Fitting a nanobody to a Synechococcus DUF732 protein

The target is a DUF732 domain-containing protein from the cyanobacterium Synechococcus, and the sequence used here may be just one domain of it. The site is a largely helical surface bordered by loops, including the chain's C-terminal tail.

Target sequence: MSSPMRAKPSSLLNSVKSDPGRAEQLCQQFNVINASGHSVYSSTGLGQVASSQELTTSDAEILITYVVGLHCPNVT

Starting nanobody: EVQLVESGGGLVQAGGSLRLSCVASGITLSKYPMAWYRQPPGNERDWVATIRKDIILYADSVKGRFTVSRDNAKNTLYLQMNSLEPEDTATYYCWDQGSNIWGQGTLVTVSS

Predicted complex (target, then binder):
């Protein structure tokens, strides 16, 4: 996940599709962001996920949208 | 008083198509995600597709067959379902992330 190339959504998401433990860890991170009073789509939430996953904020948004939809729909 | 109302479900033969609608009231469709989920009989609710701004994502099981679209003037989210299979049989729900409100669902039955 250190590639500098802008990946297509399916390519960006392969690591989560192939590693359910990573999806669960991301859901836990999202719950922590929510518990601190921030939406995962706020500048704070996006910034935290982008930094931790070494992604642009645009790619972080795609990753969040996918993981929330599939694994943790109660995240805000 | 946010409400989401799904419609368009029904009985259809395999290979057929249906278009579901989700009409939102009490909110304007916003920058927050809206999504379609489905609950097959006797199973957990599964994610189908999400739209947020220009981002549209699909579960692998429906990619290429289902299309999400949105009409902001009508506050309506659509799910076009093509090439339906019996495995698509479920109650389909609309979800709005911004209000965390679910609709009541619309039943889709796909017969072989």
């Amino acid at each position: 996940m250190s590639s500098p190339m802008r990946a297509k959504p399916s390519s960006l998401l392969n690591s989560v599709k192939s590693d359910p433990g990573r999806a669960e860890q991301l859901c836990q991170q999202f719950n922590v962001i929510n518990a601190s009073g921030h939406s995962v789509y706020s500048s704070t939430g996006l910034g935290q996920v982008a930094s931790s996953q070494e992604l642009t904020t645009s790619d972080a948004e795609i990753l969040i949208t996918y993981v929330v939809g599939l694994h943790c729909p109660n995240v805000t | 008083e946010v409400q989401l109302v799904e419609s368009g479900g029904g009985l259809v033969q395999a290979g057929g198509s249906l278009r579901l609608s989700c009409v939102a009231s009490g909110i304007t469709l916003s920058k927050y995600p809206m999504a379609w989920y489905r609950q097959p009989p006797g199973n957990e609710r599964d994610w189908v597709a999400t739209i947020r701004k220009d981002i549209i994502l699909y579960a692998d099981s429906v990619k290429g067959r289902f299309t999400v679209s949105r009409d902001n003037a009508k506050n309506t989210l659509y799910l076009q379902m093509n090439s339906l299979e019996p495995e698509d049989t479920a109650t389909y729900y609309c979800w709005d992330q911004g209000s965390n409100i679910w609709g009541q669902g619309t039943l889709v039955t796909v017969s072989s």

Residues are numbered sequentially along each chain, not by an antibody scheme. Every structure and outcome here is computed rather than measured, with each verdict resting on how a modelled interface scores. Each step makes one or more replacements in the current lead, the best nanobody so far.

1. Q: W95, in the nanobody's CDR3, rests against the target's P73. What does W95L do?

A: It comes out far ahead in the prediction and becomes the current lead. L95 only grazes P73, but the nanobody shifts, and its Q97 gains a hydrogen bond to that proline's backbone. The bulky indole may have been preventing a better fit against the target's tail.

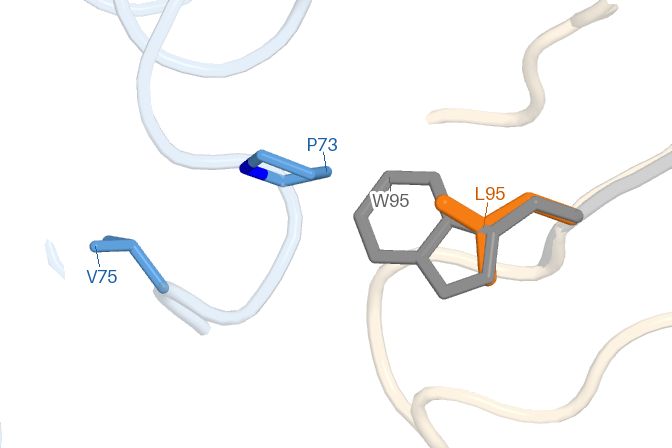
W95L beside target P73 and V75, with the old side chain in gray, the new one in orange and target residues in blue. Here and below, any dashes link polar atoms that lie close in one sampled model; the text follows the consensus of the predictions, so the two can differ.

2. Q: In CDR2, I55 contacts the target's E61 and I62, while L57 lies against its I62, T65 and Y66. How do I55V and L57F fare together?

A: The pair is predicted to be very harmful and is dropped. No reliable binding arrangement emerges. Valine may be too short to cover the helix, or phenylalanine too large to lie along it, but the two effects cannot be separated.

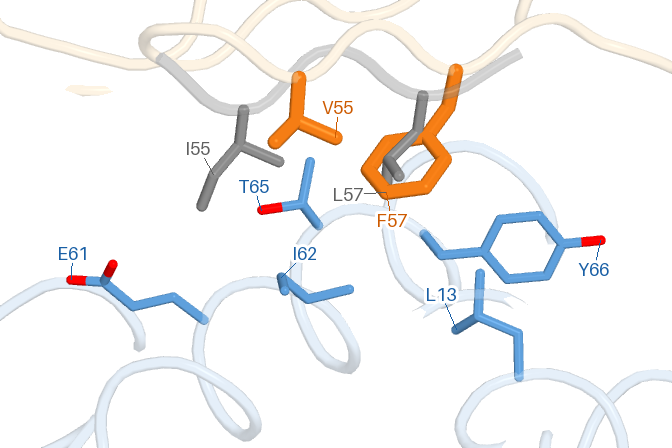
I55V and L57F with target L13, E61, I62, T65 and Y66.

3. Q: L29 in CDR1 has no lasting target contact. R52 in CDR2 leans on the target's Y41 and E61, forming a salt bridge with the latter. What follows from L29I with R52Y?

A: The variant is superior by the score, and both replacements are kept. I29 stays out of contact, Y52 meets the same two target residues, and the nanobody's neighboring K53 takes over the salt bridge to E61. Gaining an aromatic ring near Y41 while retaining a charge pair is a plausible benefit, though L29I could also contribute indirectly.

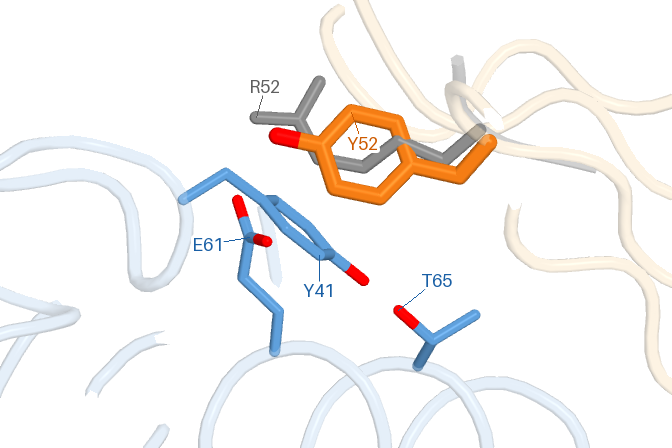
R52Y with target Y41, E61 and T65.

4. Q: Y52 now sits against target Y41 and E61, and L95 brushes target P73. What happens with Y52G and L95T?

A: The design falls far behind in the prediction, so the current lead stands. Neither new residue holds a contact. The K53 salt bridge and Q97 hydrogen bond disappear, and although L57 picks up target I62, the nanobody's D54 ends up near the similarly negative target E61. Removing the ring and adding glycine's flexibility could unsettle CDR2, but threonine may share the blame.

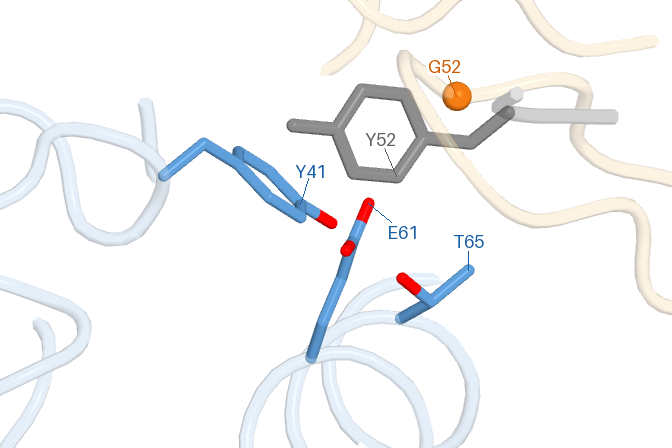
Y52G with target Y41, E61 and T65.

5. Q: D54 in CDR2 forms a salt bridge with the target's R6. What is the effect of D54Q?

A: It is predicted to be harmless, scoring about the same, and is not adopted. Q54 makes no persistent contact. The salt bridge therefore seems to add little, as is common for charge pairs exposed to water.

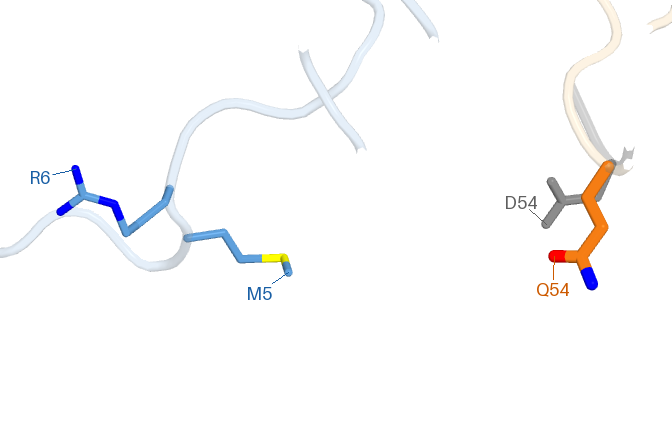
D54Q with target M5 and R6.

6. Q: Q97 in CDR3 touches target V68 and hydrogen-bonds to the backbone of target P73. How does Q97F compare?

A: It is far inferior by the score and is discarded. The nanobody can no longer be placed with confidence. Phenylalanine's side chain cannot supply the amide's hydrogen bond, and its rigid ring may also crowd the tail.

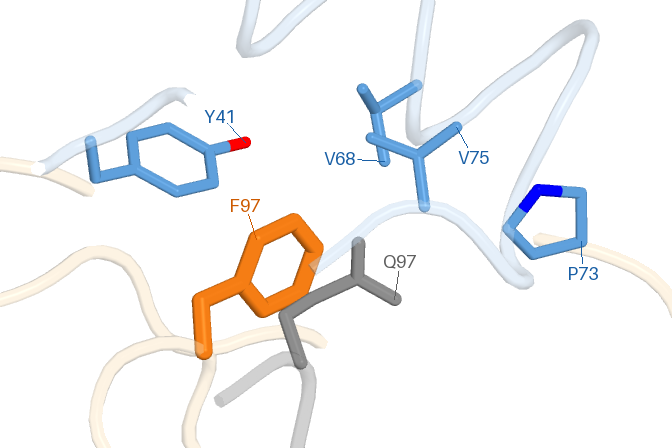
Q97F with target Y41, V68, P73 and V75.

7. Q: P33 in CDR1 rests on target Y41, while N100 in CDR3 skims target P73, N74 and T76. What comes of P33F with N100Q?

A: The combination is predicted to be very harmful, and neither replacement is kept. The nanobody docks differently, with F33 against target Q29, V32 and I33, and Q100 hydrogen-bonded to target Q25. A large ring may not fit beside Y41, although this pair does not isolate the cause.

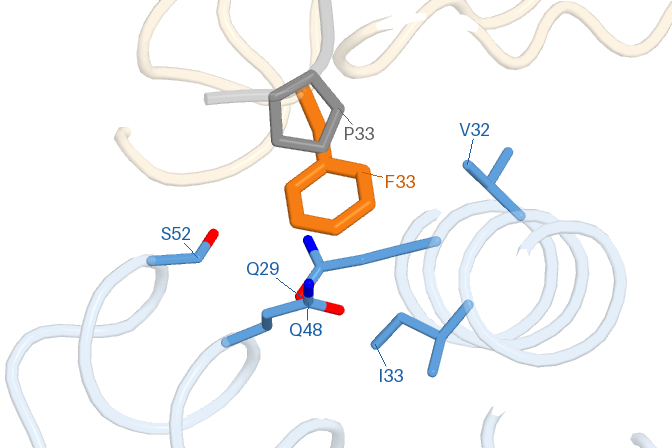
P33F with target Q29, V32 and I33, the old binder superimposed on the new pose.

8. Q: T50 in CDR2 sits against the target's helical T65. Where does T50Q leave the design?

A: It comes out far behind in the prediction, so T50 stays. There is no dependable docking to inspect, but the longer glutamine probably lacks room where the nanobody meets the helix.

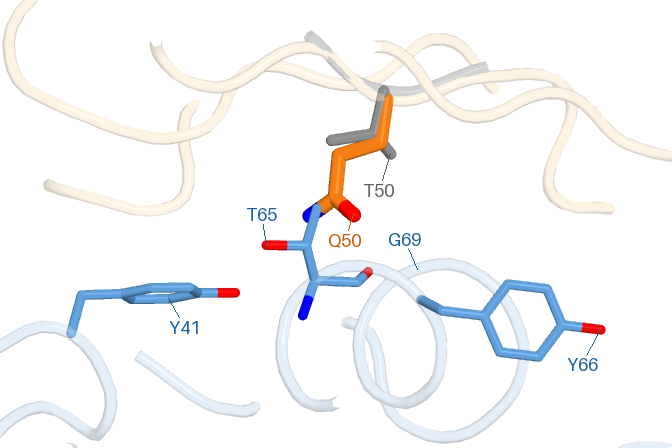
T50Q, overlaid on the earlier design's pose, with target Y41, T65, Y66 and G69.

9. Q: P33 contacts target Y41, and D54 pairs with target R6. What do P33S and D54S do together?

A: They are predicted to be helpful, and both join the current lead. S33 still meets Y41, S54 has no stable contact, and Q97 loses its hydrogen bond to target P73. These changes do not readily explain the gain. Serine might let CDR1 relax in a way proline cannot, but neither replacement can take the credit alone.

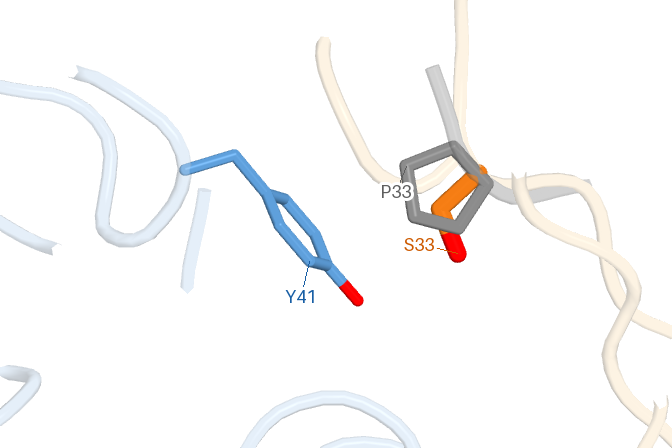
P33S beside target Y41.

10. Q: In this lead, Q97 lies against target V68 and T76 and hydrogen-bonds to the backbone of target V75. What does Q97F do in this setting?

A: It is again far inferior by the score, and glutamine remains. As before, no convincing complex forms. Q97 reaches a backbone group of the tail in both leads, which suggests that this position needs a slender hydrogen-bonding side chain, even when the partner changes.

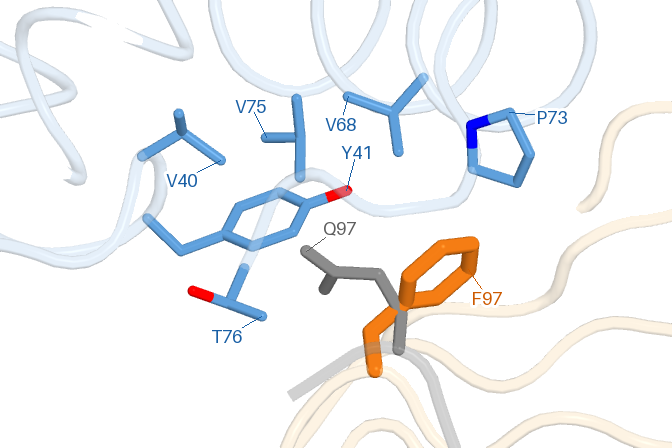
Q97F, overlaid on the earlier design's pose, with target V68, P73, V75 and T76.

11. Q: N100 makes only glancing contact with target P73, N74 and T76. How does N100R fare?

A: It comes out behind in the prediction and is not kept. R100 presses against N74 and T76 and hydrogen-bonds to the N74 backbone, but the nanobody's S33 loses target Y41. The long side chain may gain its local contacts at the expense of the fit elsewhere.

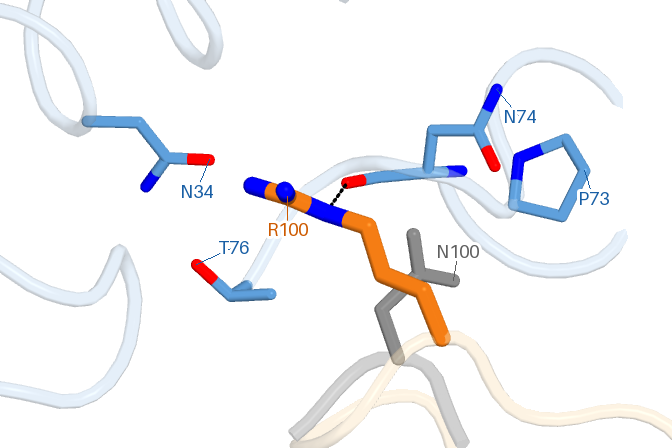
N100R with target N34, P73, N74 and T76.

12. Q: With S33 on target Y41 and N100 lightly touching the tail, what is the result of S33I plus N100H?

A: The pair is predicted to be very harmful, leaving the current lead unchanged. I33 retains Y41, H100 meets target N74, and Q97 regains its hydrogen bond to the target's P73 backbone. The contacts do not account for the loss, though it fits the pattern that variants with larger residues at these positions score lower.

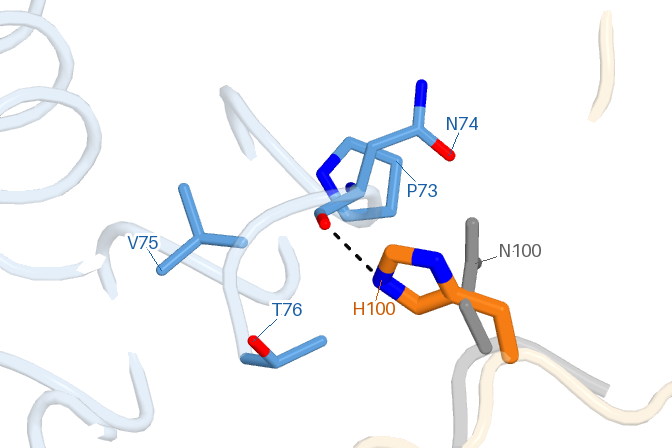
N100H with target P73, N74, V75 and T76.

13. Q: T50 touches target T65, and L57 covers target T65 and Y66. What about T50L with L57D?

A: The variant is far inferior by the score and is set aside. Its position on the target is uncertain. Leucine may be too big at position 50, and aspartate would bring a charge onto a surface previously covered by a nonpolar side chain. Either could be enough.

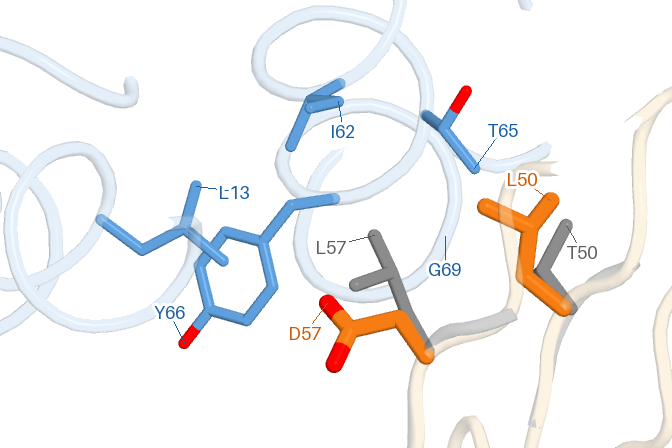
T50L and L57D, overlaid on the earlier design's pose, with target L13, I62, T65, Y66 and G69.

14. Q: Y52 contacts target Y41 and E61. What does Y52L change?

A: The design lands far behind in the prediction, and tyrosine stays. L52 touches both residues plus target T65, and L57 gains target I62. However, S33 loses Y41, while both K53's salt bridge and I55's contact with E61 vanish. Tyrosine's long, flat shape seems to support these neighboring contacts in a way branched leucine does not.

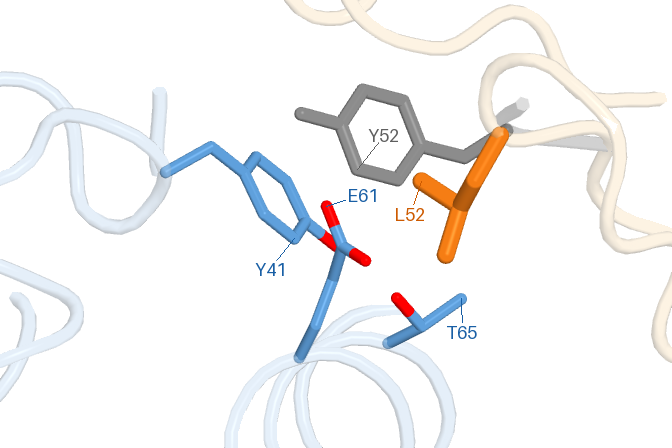
Y52L with target Y41, E61 and T65.

15. Q: L95 just reaches target P73, and N100 skirts target P73, N74 and T76. How do L95E and N100L perform?

A: Together they are predicted to be very harmful and are rejected. No trustworthy pose results. Glutamate may be costly to bury near the proline, or leucine may suit the polar end of the tail poorly. Light contact does not guarantee that a position is free to vary.

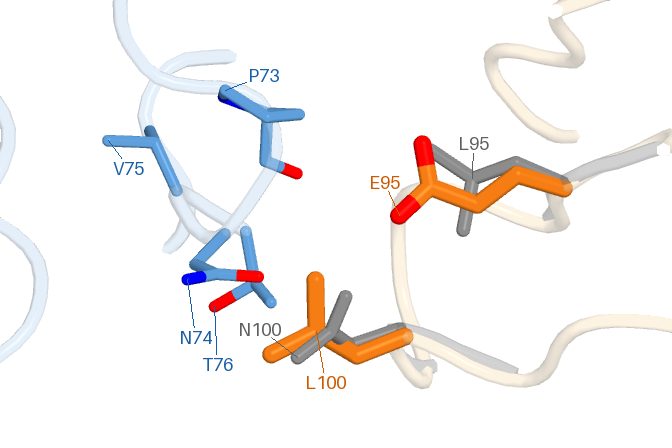
L95E and N100L, overlaid on the earlier design's pose, with target P73, N74, V75 and T76.

16. Q: T50 meets target T65, while I55 spans target E61, I62 and T65. What happens with T50Q and I55N?

A: The pair is far inferior by the score, and the current lead holds. The prediction finds no clear placement. Asparagine could weaken the nonpolar contact with the helix, but T50Q alone does similar damage in step 8, so this says little about I55N.

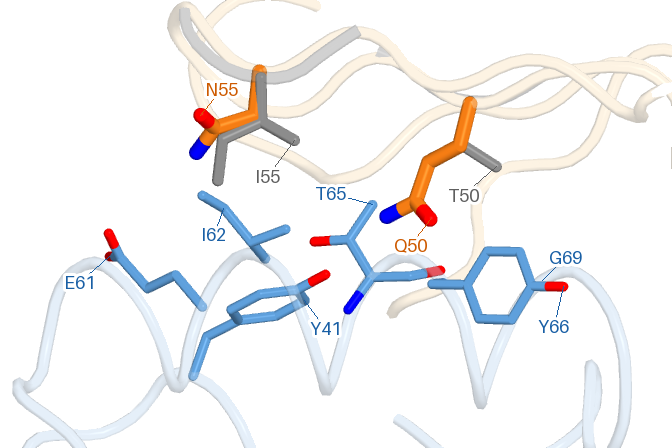
T50Q and I55N, overlaid on the earlier design's pose, with target E61, I62, T65 and Y66.

The best design overall is the lead from step 9. It carries L29I, P33S, R52Y, D54S and W95L, and comes out far ahead of the starting nanobody, with a confidently predicted interface.

Final nanobody: EVQLVESGGGLVQAGGSLRLSCVASGITISKYSMAWYRQPPGNERDWVATIYKSIILYADSVKGRFTVSRDNAKNTLYLQMNSLEPEDTATYYCLDQGSNIWGQGTLVTVSS

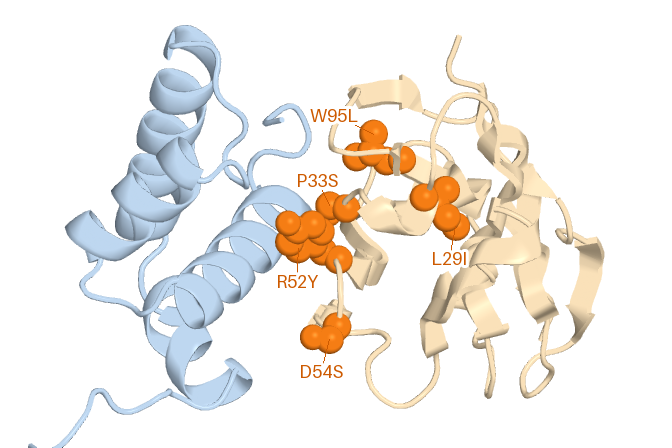
The final complex, with the target in pale blue, the binder in pale orange and side chains that differ from the start as orange spheres.

The predictions favor a binder that lies closely along the target's helix from E61 to L70. Compact T50 meets target T65, while aliphatic I55 and L57 cover target E61, I62, T65 and Y66 between them. Aromatic Y52 sits against target Y41 and E61, with K53 supplying a positive partner for that glutamate. The nanobody's framework also takes part, though no step tests it: W47 rests on target Y66, G69 and L70, Y37 hydrogen-bonds to the backbone of target G69, and D60 pairs with target K17.

At the target's tail, the predictions favor a medium-sized nonpolar residue at binder position 95 and a glutamine at 97 that can hydrogen-bond to the backbone. Small residues appear to suit binder positions 33 and 100, while the charge at 54 looks dispensable.

The clearest things to avoid in the binder are tryptophan at 95, phenylalanine at 97, glutamine at 50, leucine at 52 and, less severely, arginine at 100. Paired replacements also cast doubt on bulk at 33, smaller side chains at 52 or 55, a ring at 57 and negative charge at 57 or 95. A new contact is most promising when it leaves the existing fit to the helix, Y41 and tail of the target intact.